# Reading a nanobody interface on an Imperialibacter response regulator

The starting design is a 123-residue nanobody that lays its CDR3 loop along a strand of its target, a two-component response regulator from Imperialibacter (possibly one domain of it).

Target sequence: MIQETEDQPYLLLADDSEEDADLTARVLRGGKLIEHVVHFYDGAQLLDYVFSSSFRAHPLLLLLDLDMPKTHGLEVLRKMKGDGDKKHIPVVVMSGCSDEGVIKQTYELGVNGFVRKHTQFEKFKEEILHVGEFWLKTNYYPGFWNSRQV

Starting design: DVQLVESGGGLVQPGGSLRLSCAASGFTSRIVSMGWFRQAPGKEREFIGAINWSTGRTFYAVSEWGRFTISRDNSKNTLYLQMNSLRPEDTAVYYCAAGIYAISNSSEFYAYWGQGTLVTVSS

In silico complex, binder last:
């Protein structure tokens, strides 16, 4: 019998690095910040889902890796923020790139945050916890499951 | 469309091992991920682990502690679950699932499911 989980909060994670994605999901679950993480290996898979009839409305956050090789994260960001029904979904970009021009481009496209990926695991974990604590616990946004809106 | 058939379940003593198989057929080129879930009587369905179908990279539920190993054989379109050091609390119906968009620990993101295979761990 199918479990009744329709209202369970969830996070979208687009990252071609399986190691980074696994660590991100473990850090967020270990911190009790989110239980359900949906991981997409490239931007095309993410866009196919979000714009499909199967899309479950109101993910709490999209964590988006800019450095995905097949569909660049900027294209994903542009599509999400350019759509009247999807632009309200918070998008936080994660990238190893420190190029100021790239950062400016993401903000011009309407990103909600830009976080650098650290090569050191402890710093990477710390950044994920910071992002998760704000976006998954503190932040208020429309149409999400959040007891704080009471 | 995509069909999944689990096998390898049965009765095993505590401390024993079992290897479950899940054969995929049909439009298997659609598969992005495959995973194992289980459901004990009266309990909610529990995520065990999943595999990226193209790369073979695996990840597991936090609670697994290294007793279970997921693998695949692409030549046979078959997913495996090797279960070691089995305990009575591992008694459950074990399900294979396939996703076409993403990999997740949430059962709702898997489009195709097998019928399940019963594993009973008892003296």
């Amino acid at each position: 019998m199918i479990q009744e989980t329709e209202d369970q909060p969830y996070l979208l994670l687009a990252d071609d690095s399986e190691e980074d994605a696994d660590l991100t999901a473990r850090v967020l679950r270990g911190g009790k910040l989110i239980e359900h993480v949906v991981h997409f290996y490239d931007g095309a898979q993410l866009l196919d889902y979000v714009f499909s009839s199967s899309f479950r409305a109101h993910p709490l956050l999209l964590l988006l890796d800019l450095d995905m090789p097949k569909t660049h994260g900027l294209e994903v960001l542009r599509k999400m923020k350019g759509d009247g029904d999807k632009k309200h979904i918070p998008v936080v970009v994660m990238s190893g790139c420190s190029d100021e021009g790239v950062i400016k481009q993401t903000y011009e496209l309407g990103v909600n945050g830009f976080v650098r990926k650290h090569t050191q695991f402890e710093k990477f974990k710390e950044e994920i916890l910071h992002v998760g604590e704000f976006w998954l616990k503190t932040n208020y946004y429309p149409g999400f499951w959040n007891s704080r809106q009471v | 469309d995509v069909q999944l058939v689990e096998s390898g379940g049965g009765l095993v003593q505590p401390g024993g091992s079992l290897r479950l198989s899940c054969a995929a057929s049909g439009f298997t080129s659609r598969i992005v991920s495959m995973g194992w879930f289980r459901q004990a009587p009266g309990k909610e369905r529990e995520f065990i682990g999943a595999i990226n179908w193209s790369t073979g990279r695996t990840f597991y539920a936090v609670s697994e502690w290294g007793r279970f190993t997921i693998s695949r054989d692409n030549s046979k379109n078959t997913l495996y679950l090797q279960m070691n050091s089995l305990r009575p609390e591992d008694t459950a119906v074990y399900y294979c699932a396939a996703g076409i968009y993403a990999i997740s620990n949430s059962s709702e993101f898997y489009a195709y499911w097998g019928q399940g295979t019963l594993v009973t761990v008892s003296s």

All structures here are computed rather than measured, as is every verdict on binding. Numbering runs sequentially along each chain and follows no antibody scheme.

In CDR3, Ile103 pairs backbone to backbone with target His39, while binder Ser104 and Asn105 hydrogen-bond to the target backbone nearby. Binder Tyr101 and Phe109 both reach Tyr49 on a target helix. CDR2 gathers around target Glu18, and Val32 of CDR1 touches target Gln45. Each mutant is made from, and compared with, the best design so far, called the baseline.

## CDR3 against the target's aromatic residues

In the A102L mutant, predicted recognition of the target is poorer than in the baseline. Binder Ala102 rests against Phe40 on the target strand, and with leucine the complex cannot be modelled reliably. The space may suit a methyl group and little more.

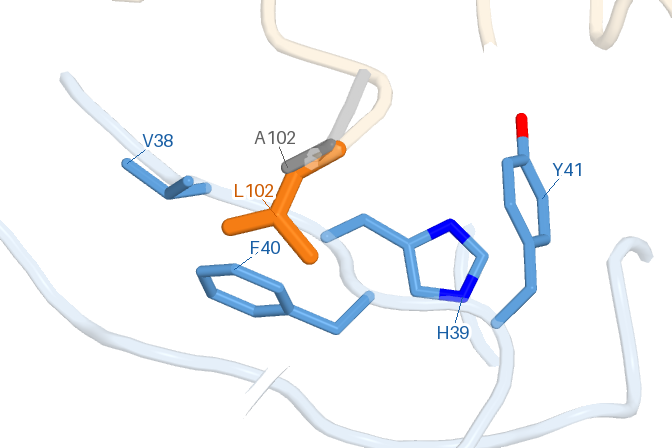
A102L laid onto the baseline pose by target Val38, His39, Phe40 and Tyr41, with the old side chain gray, the new one orange and target residues blue. The close-ups each come from a single predicted structure, whose polar contacts are dashed; the text follows the consensus of the predictions, so the two can differ.

Introducing F109T lowers the binder's predicted affinity. Its Phe109 lies against target Tyr10, Val38 and Tyr49, a largely hydrophobic patch that small, polar threonine probably cannot cover. The mutant has no dependable pose, and the starting design remains the baseline.

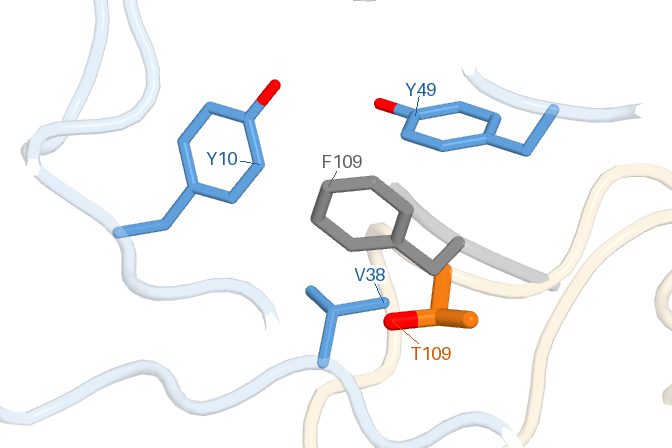
F109T beside target Tyr10, Val38 and Tyr49.

## CDR2 and target Glu18

With N52R, the binder is predicted to hold the target more firmly. Binder Asn52 hydrogen-bonds to target Glu18 and touches both it and Tyr41. Arginine keeps both neighbours, forms a salt bridge with Glu18 and reaches target His39 with a hydrogen bond, so its charge and length plausibly both help. Elsewhere, binder Glu108 now sits near the like-charged target Asp7. N52R joins the baseline.

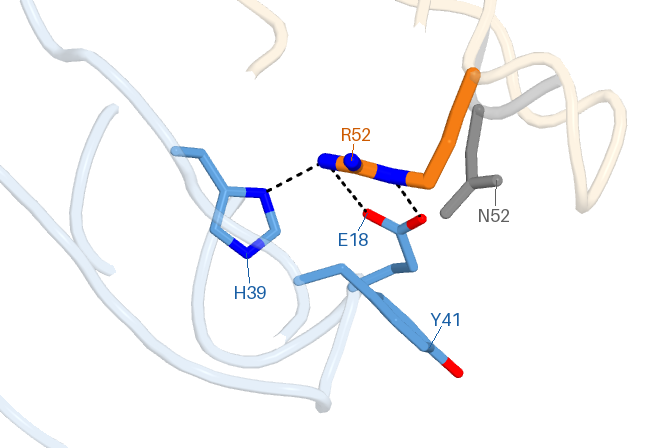
N52R with target Glu18, His39 and Tyr41.

## Along the target strand and its flanks

If N105D is introduced, binding is expected to weaken sharply. In the baseline, Asn105 of CDR3 hydrogen-bonds to both the backbone and the side chain of target Glu35. Aspartate has nearly the same shape, but lacks the amide donor and would bring a negative charge up to a glutamate. That explanation is an inference, since the mutant finds no convincing pose.

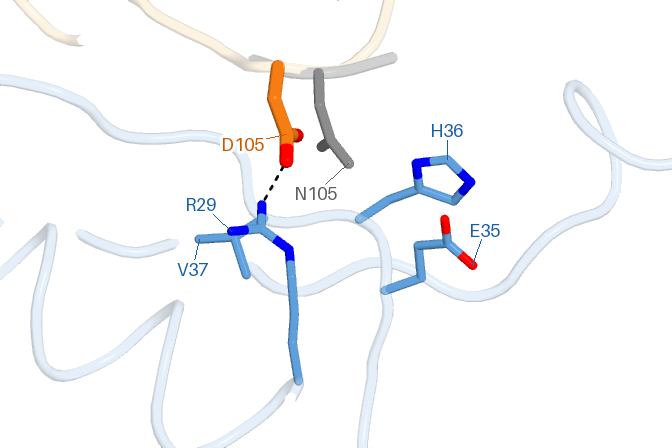
N105D near target Arg29, Glu35, His36 and Val37.

Think of A102L, now made alongside binder Arg52, as a large downgrade to predicted binding. Once more, replacing the alanine against target Phe40 leaves the complex uncertain. The added salt bridge in CDR2 apparently cannot compensate.

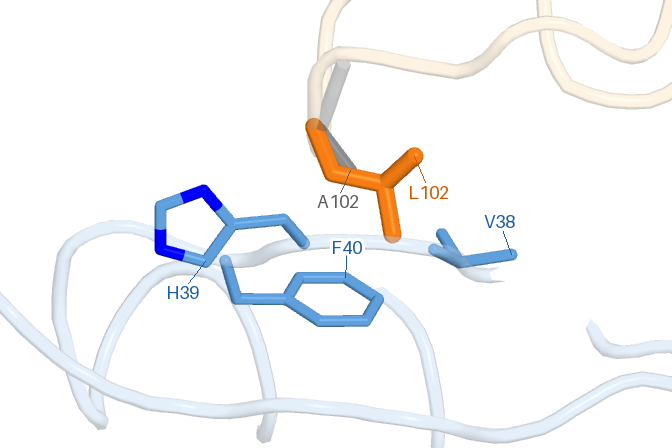
A102L overlaid on the baseline pose, with target Val38, His39 and Phe40.

In the A102V mutant, computed recognition is far poorer than in the baseline. Valine is smaller than leucine, yet it too gives no reliable placement. It branches right beside the backbone, which may crowd target Phe40 and the strand where alanine fits closely.

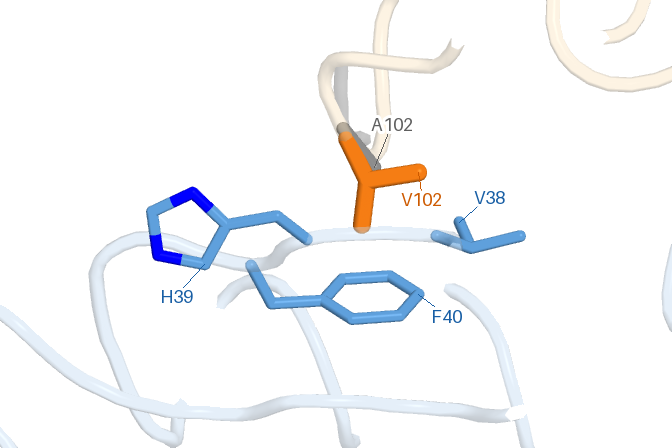
A102V laid onto the baseline pose beside target Val38, His39 and Phe40.

Introducing I103L greatly lowers predicted affinity. Binder Ile103 leans on target His39 as well as pairing with its backbone. Leucine merely moves a branch, yet the model cannot settle on a complex, which suggests that shape matters here beyond hydrophobicity.

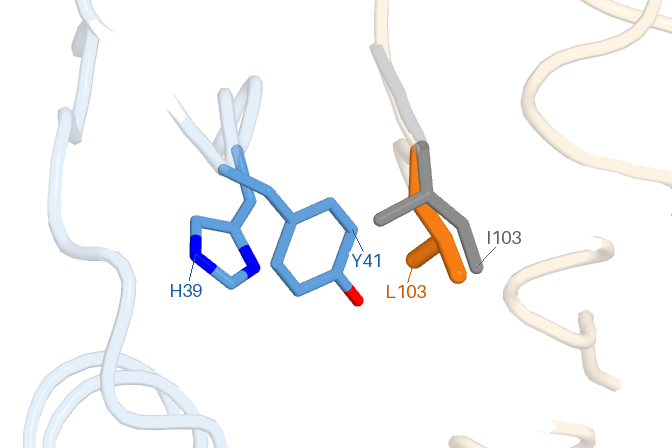
I103L next to target His39 and Tyr41.

With F109L, the modelled binder holds the target much less firmly. Leucine keeps the position hydrophobic but yields no trustworthy pose. Taken with the threonine result, this suggests that spanning target Tyr10, Val38 and Tyr49 takes a broad, flat ring.

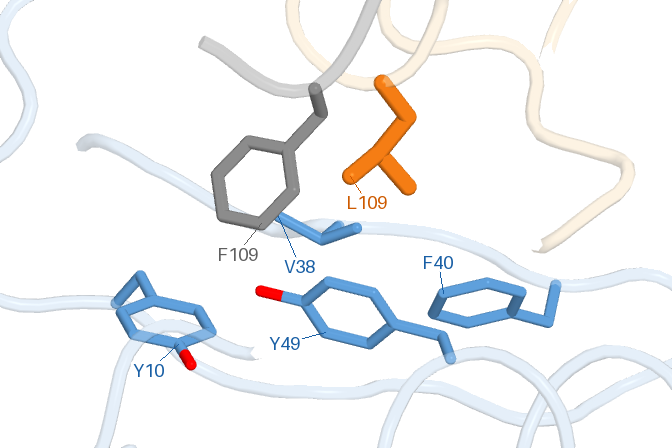
F109L among target Tyr10, Val38, Phe40 and Tyr49.

If I103F is introduced, binding is predicted to fall steeply. Where isoleucine sits against target His39, phenylalanine cannot be placed with confidence. A large, wholly nonpolar ring may fit poorly enough to disturb the backbone pairing.

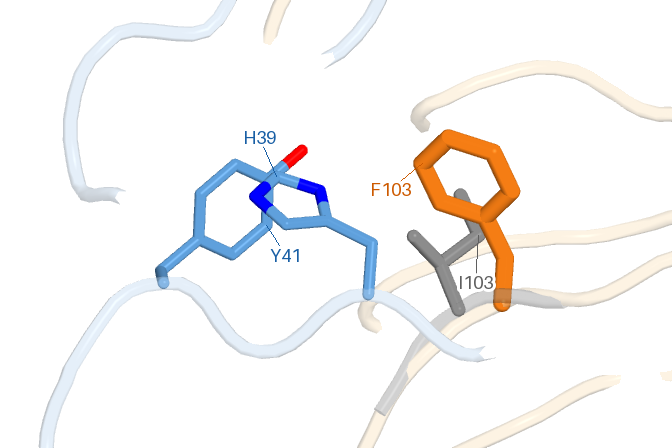
I103F beside target His39 and Tyr41.

Think of Y101T as a major downgrade to computed binding. Binder Tyr101 rests on Asp48 and Tyr49 of the target helix. Threonine is probably too short to reach them, although there is no firm structure to confirm this.

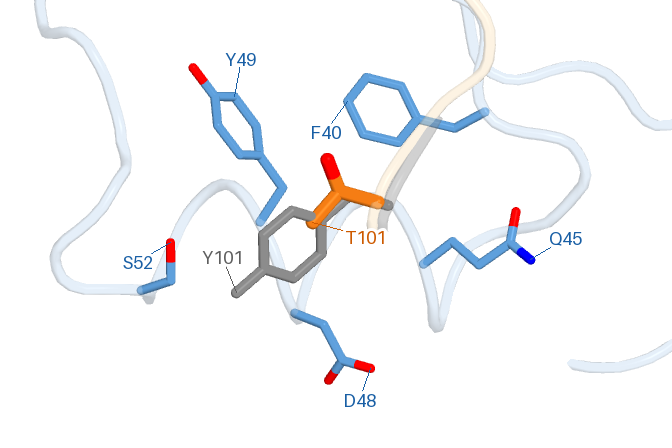
Y101T overlaid on the baseline pose, with target Phe40, Gln45, Asp48, Tyr49 and Ser52.

In the S104N mutant, predicted recognition is much poorer. Binder Ser104 hydrogen-bonds to the backbone of target Val37 and nestles against Val38. Asparagine can also form hydrogen bonds, but its larger amide may not fit so near the strand, and its pose is unresolved. The baseline still carries N52R alone.

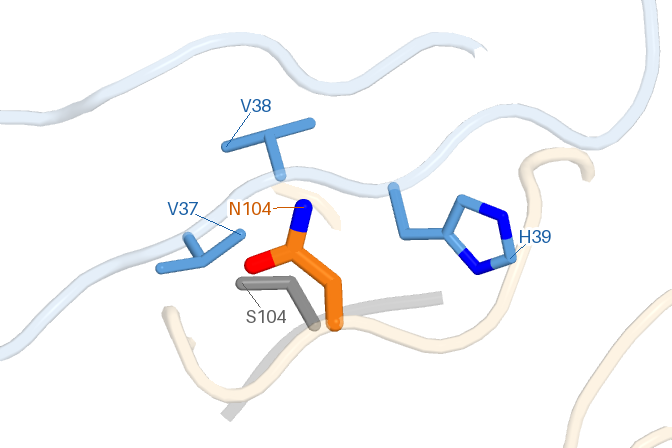
S104N along target Val37, Val38 and His39.

## CDR3 near target Arg56

Introducing E108L greatly raises predicted affinity. Binder Glu108 forms a salt bridge with target Arg56, but also lies close to target Asp7. Leucine keeps the packing against Arg56 while shedding both the attraction and the repulsion, and binder Asn105 gains a hydrogen bond and packing with target His36.

A salt bridge is not automatically worth keeping: here, the nearby acid and the cost of stripping water from glutamate may outweigh it. E108L is carried forward with N52R.

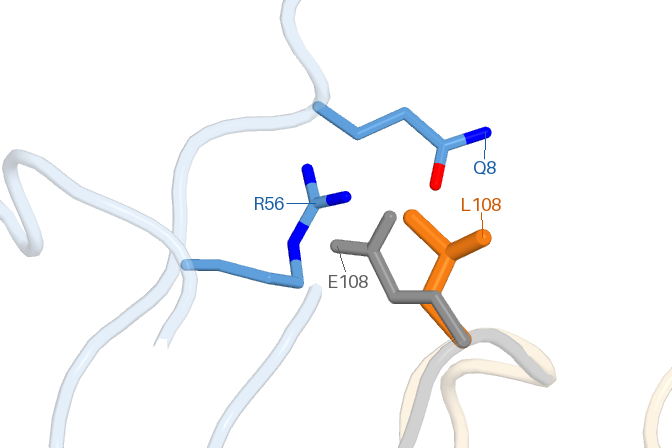
E108L with target Gln8 and Arg56.

## Across the CDR2 and CDR3 contacts

With R52N+A102G, the binder is expected to hold the target far less firmly. Binder Asn52 hydrogen-bonds to target Glu18 and Tyr41, but the salt bridge and the bond to target His39 are gone. Binder Gly102 only grazes target His39 and Phe40. Other contacts shift too, with binder Val32 leaving target Gln45 and binder Ile103 meeting target Tyr41. Lost charge pairing and a looser CDR3 could both contribute, and this mutant cannot apportion the loss.

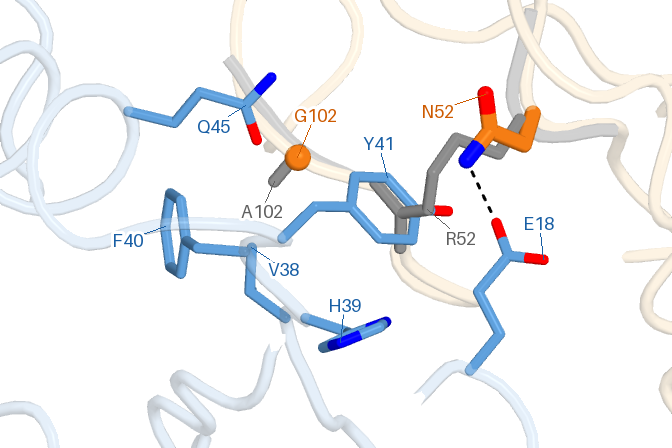
R52N+A102G with target Glu18, Val38, His39, Phe40, Tyr41 and Gln45.

If S104L+F109D is introduced, modelled binding weakens severely. The first swap removes the hydroxyl that bonds to the backbone of target Val37. The second puts a charge in place of a ring that now touches target Tyr10, Val38, Tyr49 and Arg56. No credible pose emerges, and either swap could be responsible, so the baseline stays at N52R+E108L.

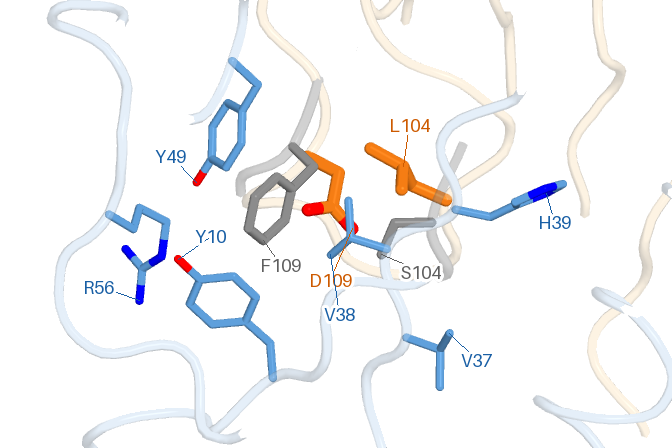
S104L+F109D laid onto the baseline pose, with target Tyr10, Val37, Val38, His39, Tyr49 and Arg56.

Think of R57Q+I103H as an upgrade to predicted binding. In CDR2, Gln57 touches target Glu18 as arginine does. In CDR3, His103 preserves the backbone pairing and packing with target His39, and adds packing and a hydrogen bond with target Tyr41. Binder Phe59 gains contact with both those residues, and binder Tyr101 with target Phe40. In exchange, binder Arg52 and Asn105 lose their hydrogen bonds to target His39 and His36 respectively, and binder Thr55 leaves target Tyr41.

Histidine's compact, polar ring may offer what leucine and phenylalanine cannot, but neither swap is tested alone, so the credit belongs to the pair. Both enter the baseline.

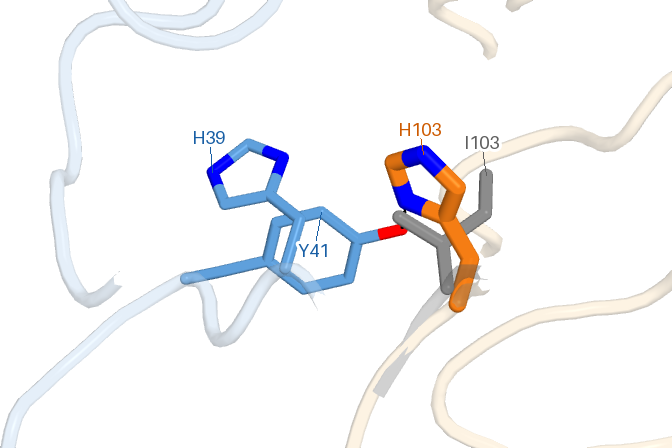
I103H beside target His39 and Tyr41.

In the Q57Y mutant, computed recognition is far poorer than in this new baseline. Tyrosine keeps the contact with target Glu18 and adds packing and a hydrogen bond with target Asp22. However, binder Phe59 loses its hold on target Glu18, His39 and Tyr41. The local gain seems to cost a neighbour more valuable packing, so glutamine stays.

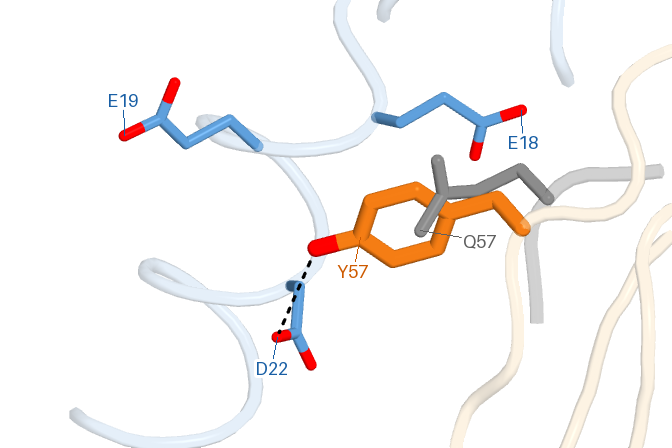
Q57Y facing target Glu18, Glu19 and Asp22.

Introducing S106G lowers predicted affinity. Ser106 of CDR3 hydrogen-bonds to target Gln8 and rests on target His36. Glycine loses the bond and scarcely reaches His36, while binder Leu108 also parts from Gln8. The serine probably steadies this stretch of the loop, and it is retained.

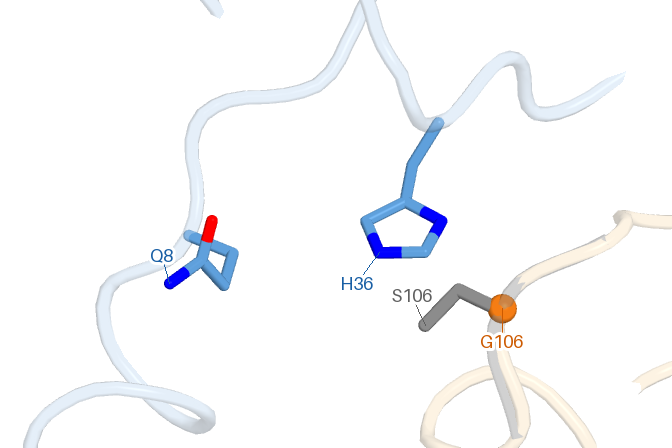
S106G near target Gln8 and His36.

With F59Y+Y110R, the binder is predicted to hold the target much less firmly. Phe59 of CDR2 lies among target Glu18, Asp22, His39 and Tyr41, where an extra hydroxyl may not fit. Tyr110 of CDR3 has no consistent target contact, so the interface does not explain any part it plays. The mutant cannot be positioned reliably, and the two effects cannot be separated.

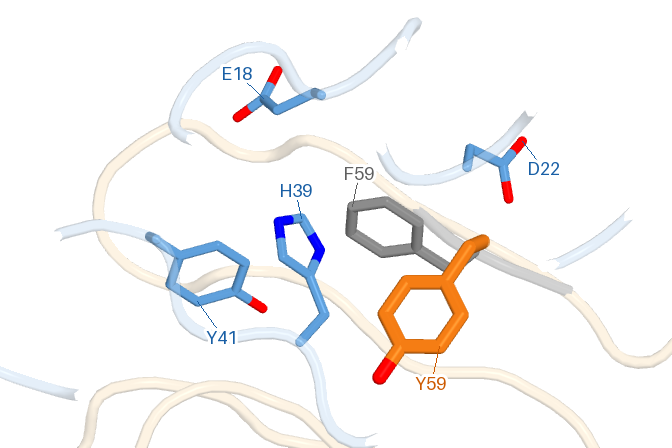
F59Y overlaid on the baseline pose, with target Glu18, Asp22, His39 and Tyr41.

## The whole interface

The best design of the series carries N52R+R57Q+I103H+E108L. It is predicted to bind far better than the start, and its interface is modelled with confidence.

Final design: DVQLVESGGGLVQPGGSLRLSCAASGFTSRIVSMGWFRQAPGKEREFIGAIRWSTGQTFYAVSEWGRFTISRDNSKNTLYLQMNSLRPEDTAVYYCAAGIYAHSNSSLFYAYWGQGTLVTVSS

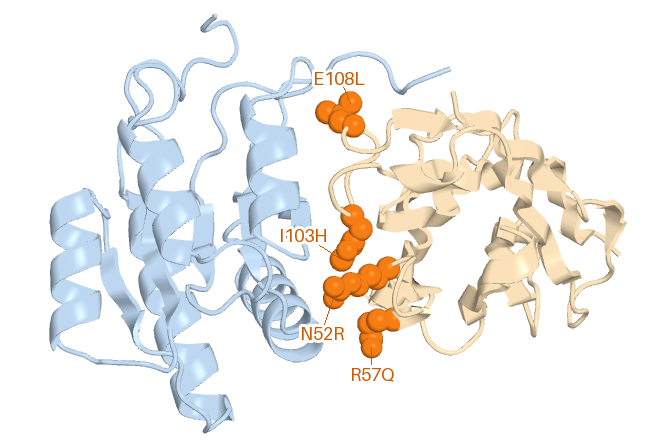
The whole final complex, with the target pale blue, the binder pale orange and the side chains that differ from the start as orange spheres.

The predictions favor a CDR3 fitted closely to the target from Glu35 to Tyr41. On the binder, that means alanine at 102 against target Phe40, serine at 104 and asparagine at 105 to bond with the target backbone, and serine at 106 to reach target Gln8. Aromatic rings at binder positions 101 and 109 cover the surface around target Tyr49, and leucine is preferred to glutamate at 108.

In CDR2, they favor arginine at 52 to pair with target Glu18, and an undisturbed phenylalanine at 59. Binder Gln57 and His103 are favored as a pair, with the histidine bonding to target Tyr41.

The binder changes they disfavor are extra bulk at 102 or 104, leucine or phenylalanine at 103, an acid at 105, glycine at 106, tyrosine at 57, and loss of the rings at 101 or 109.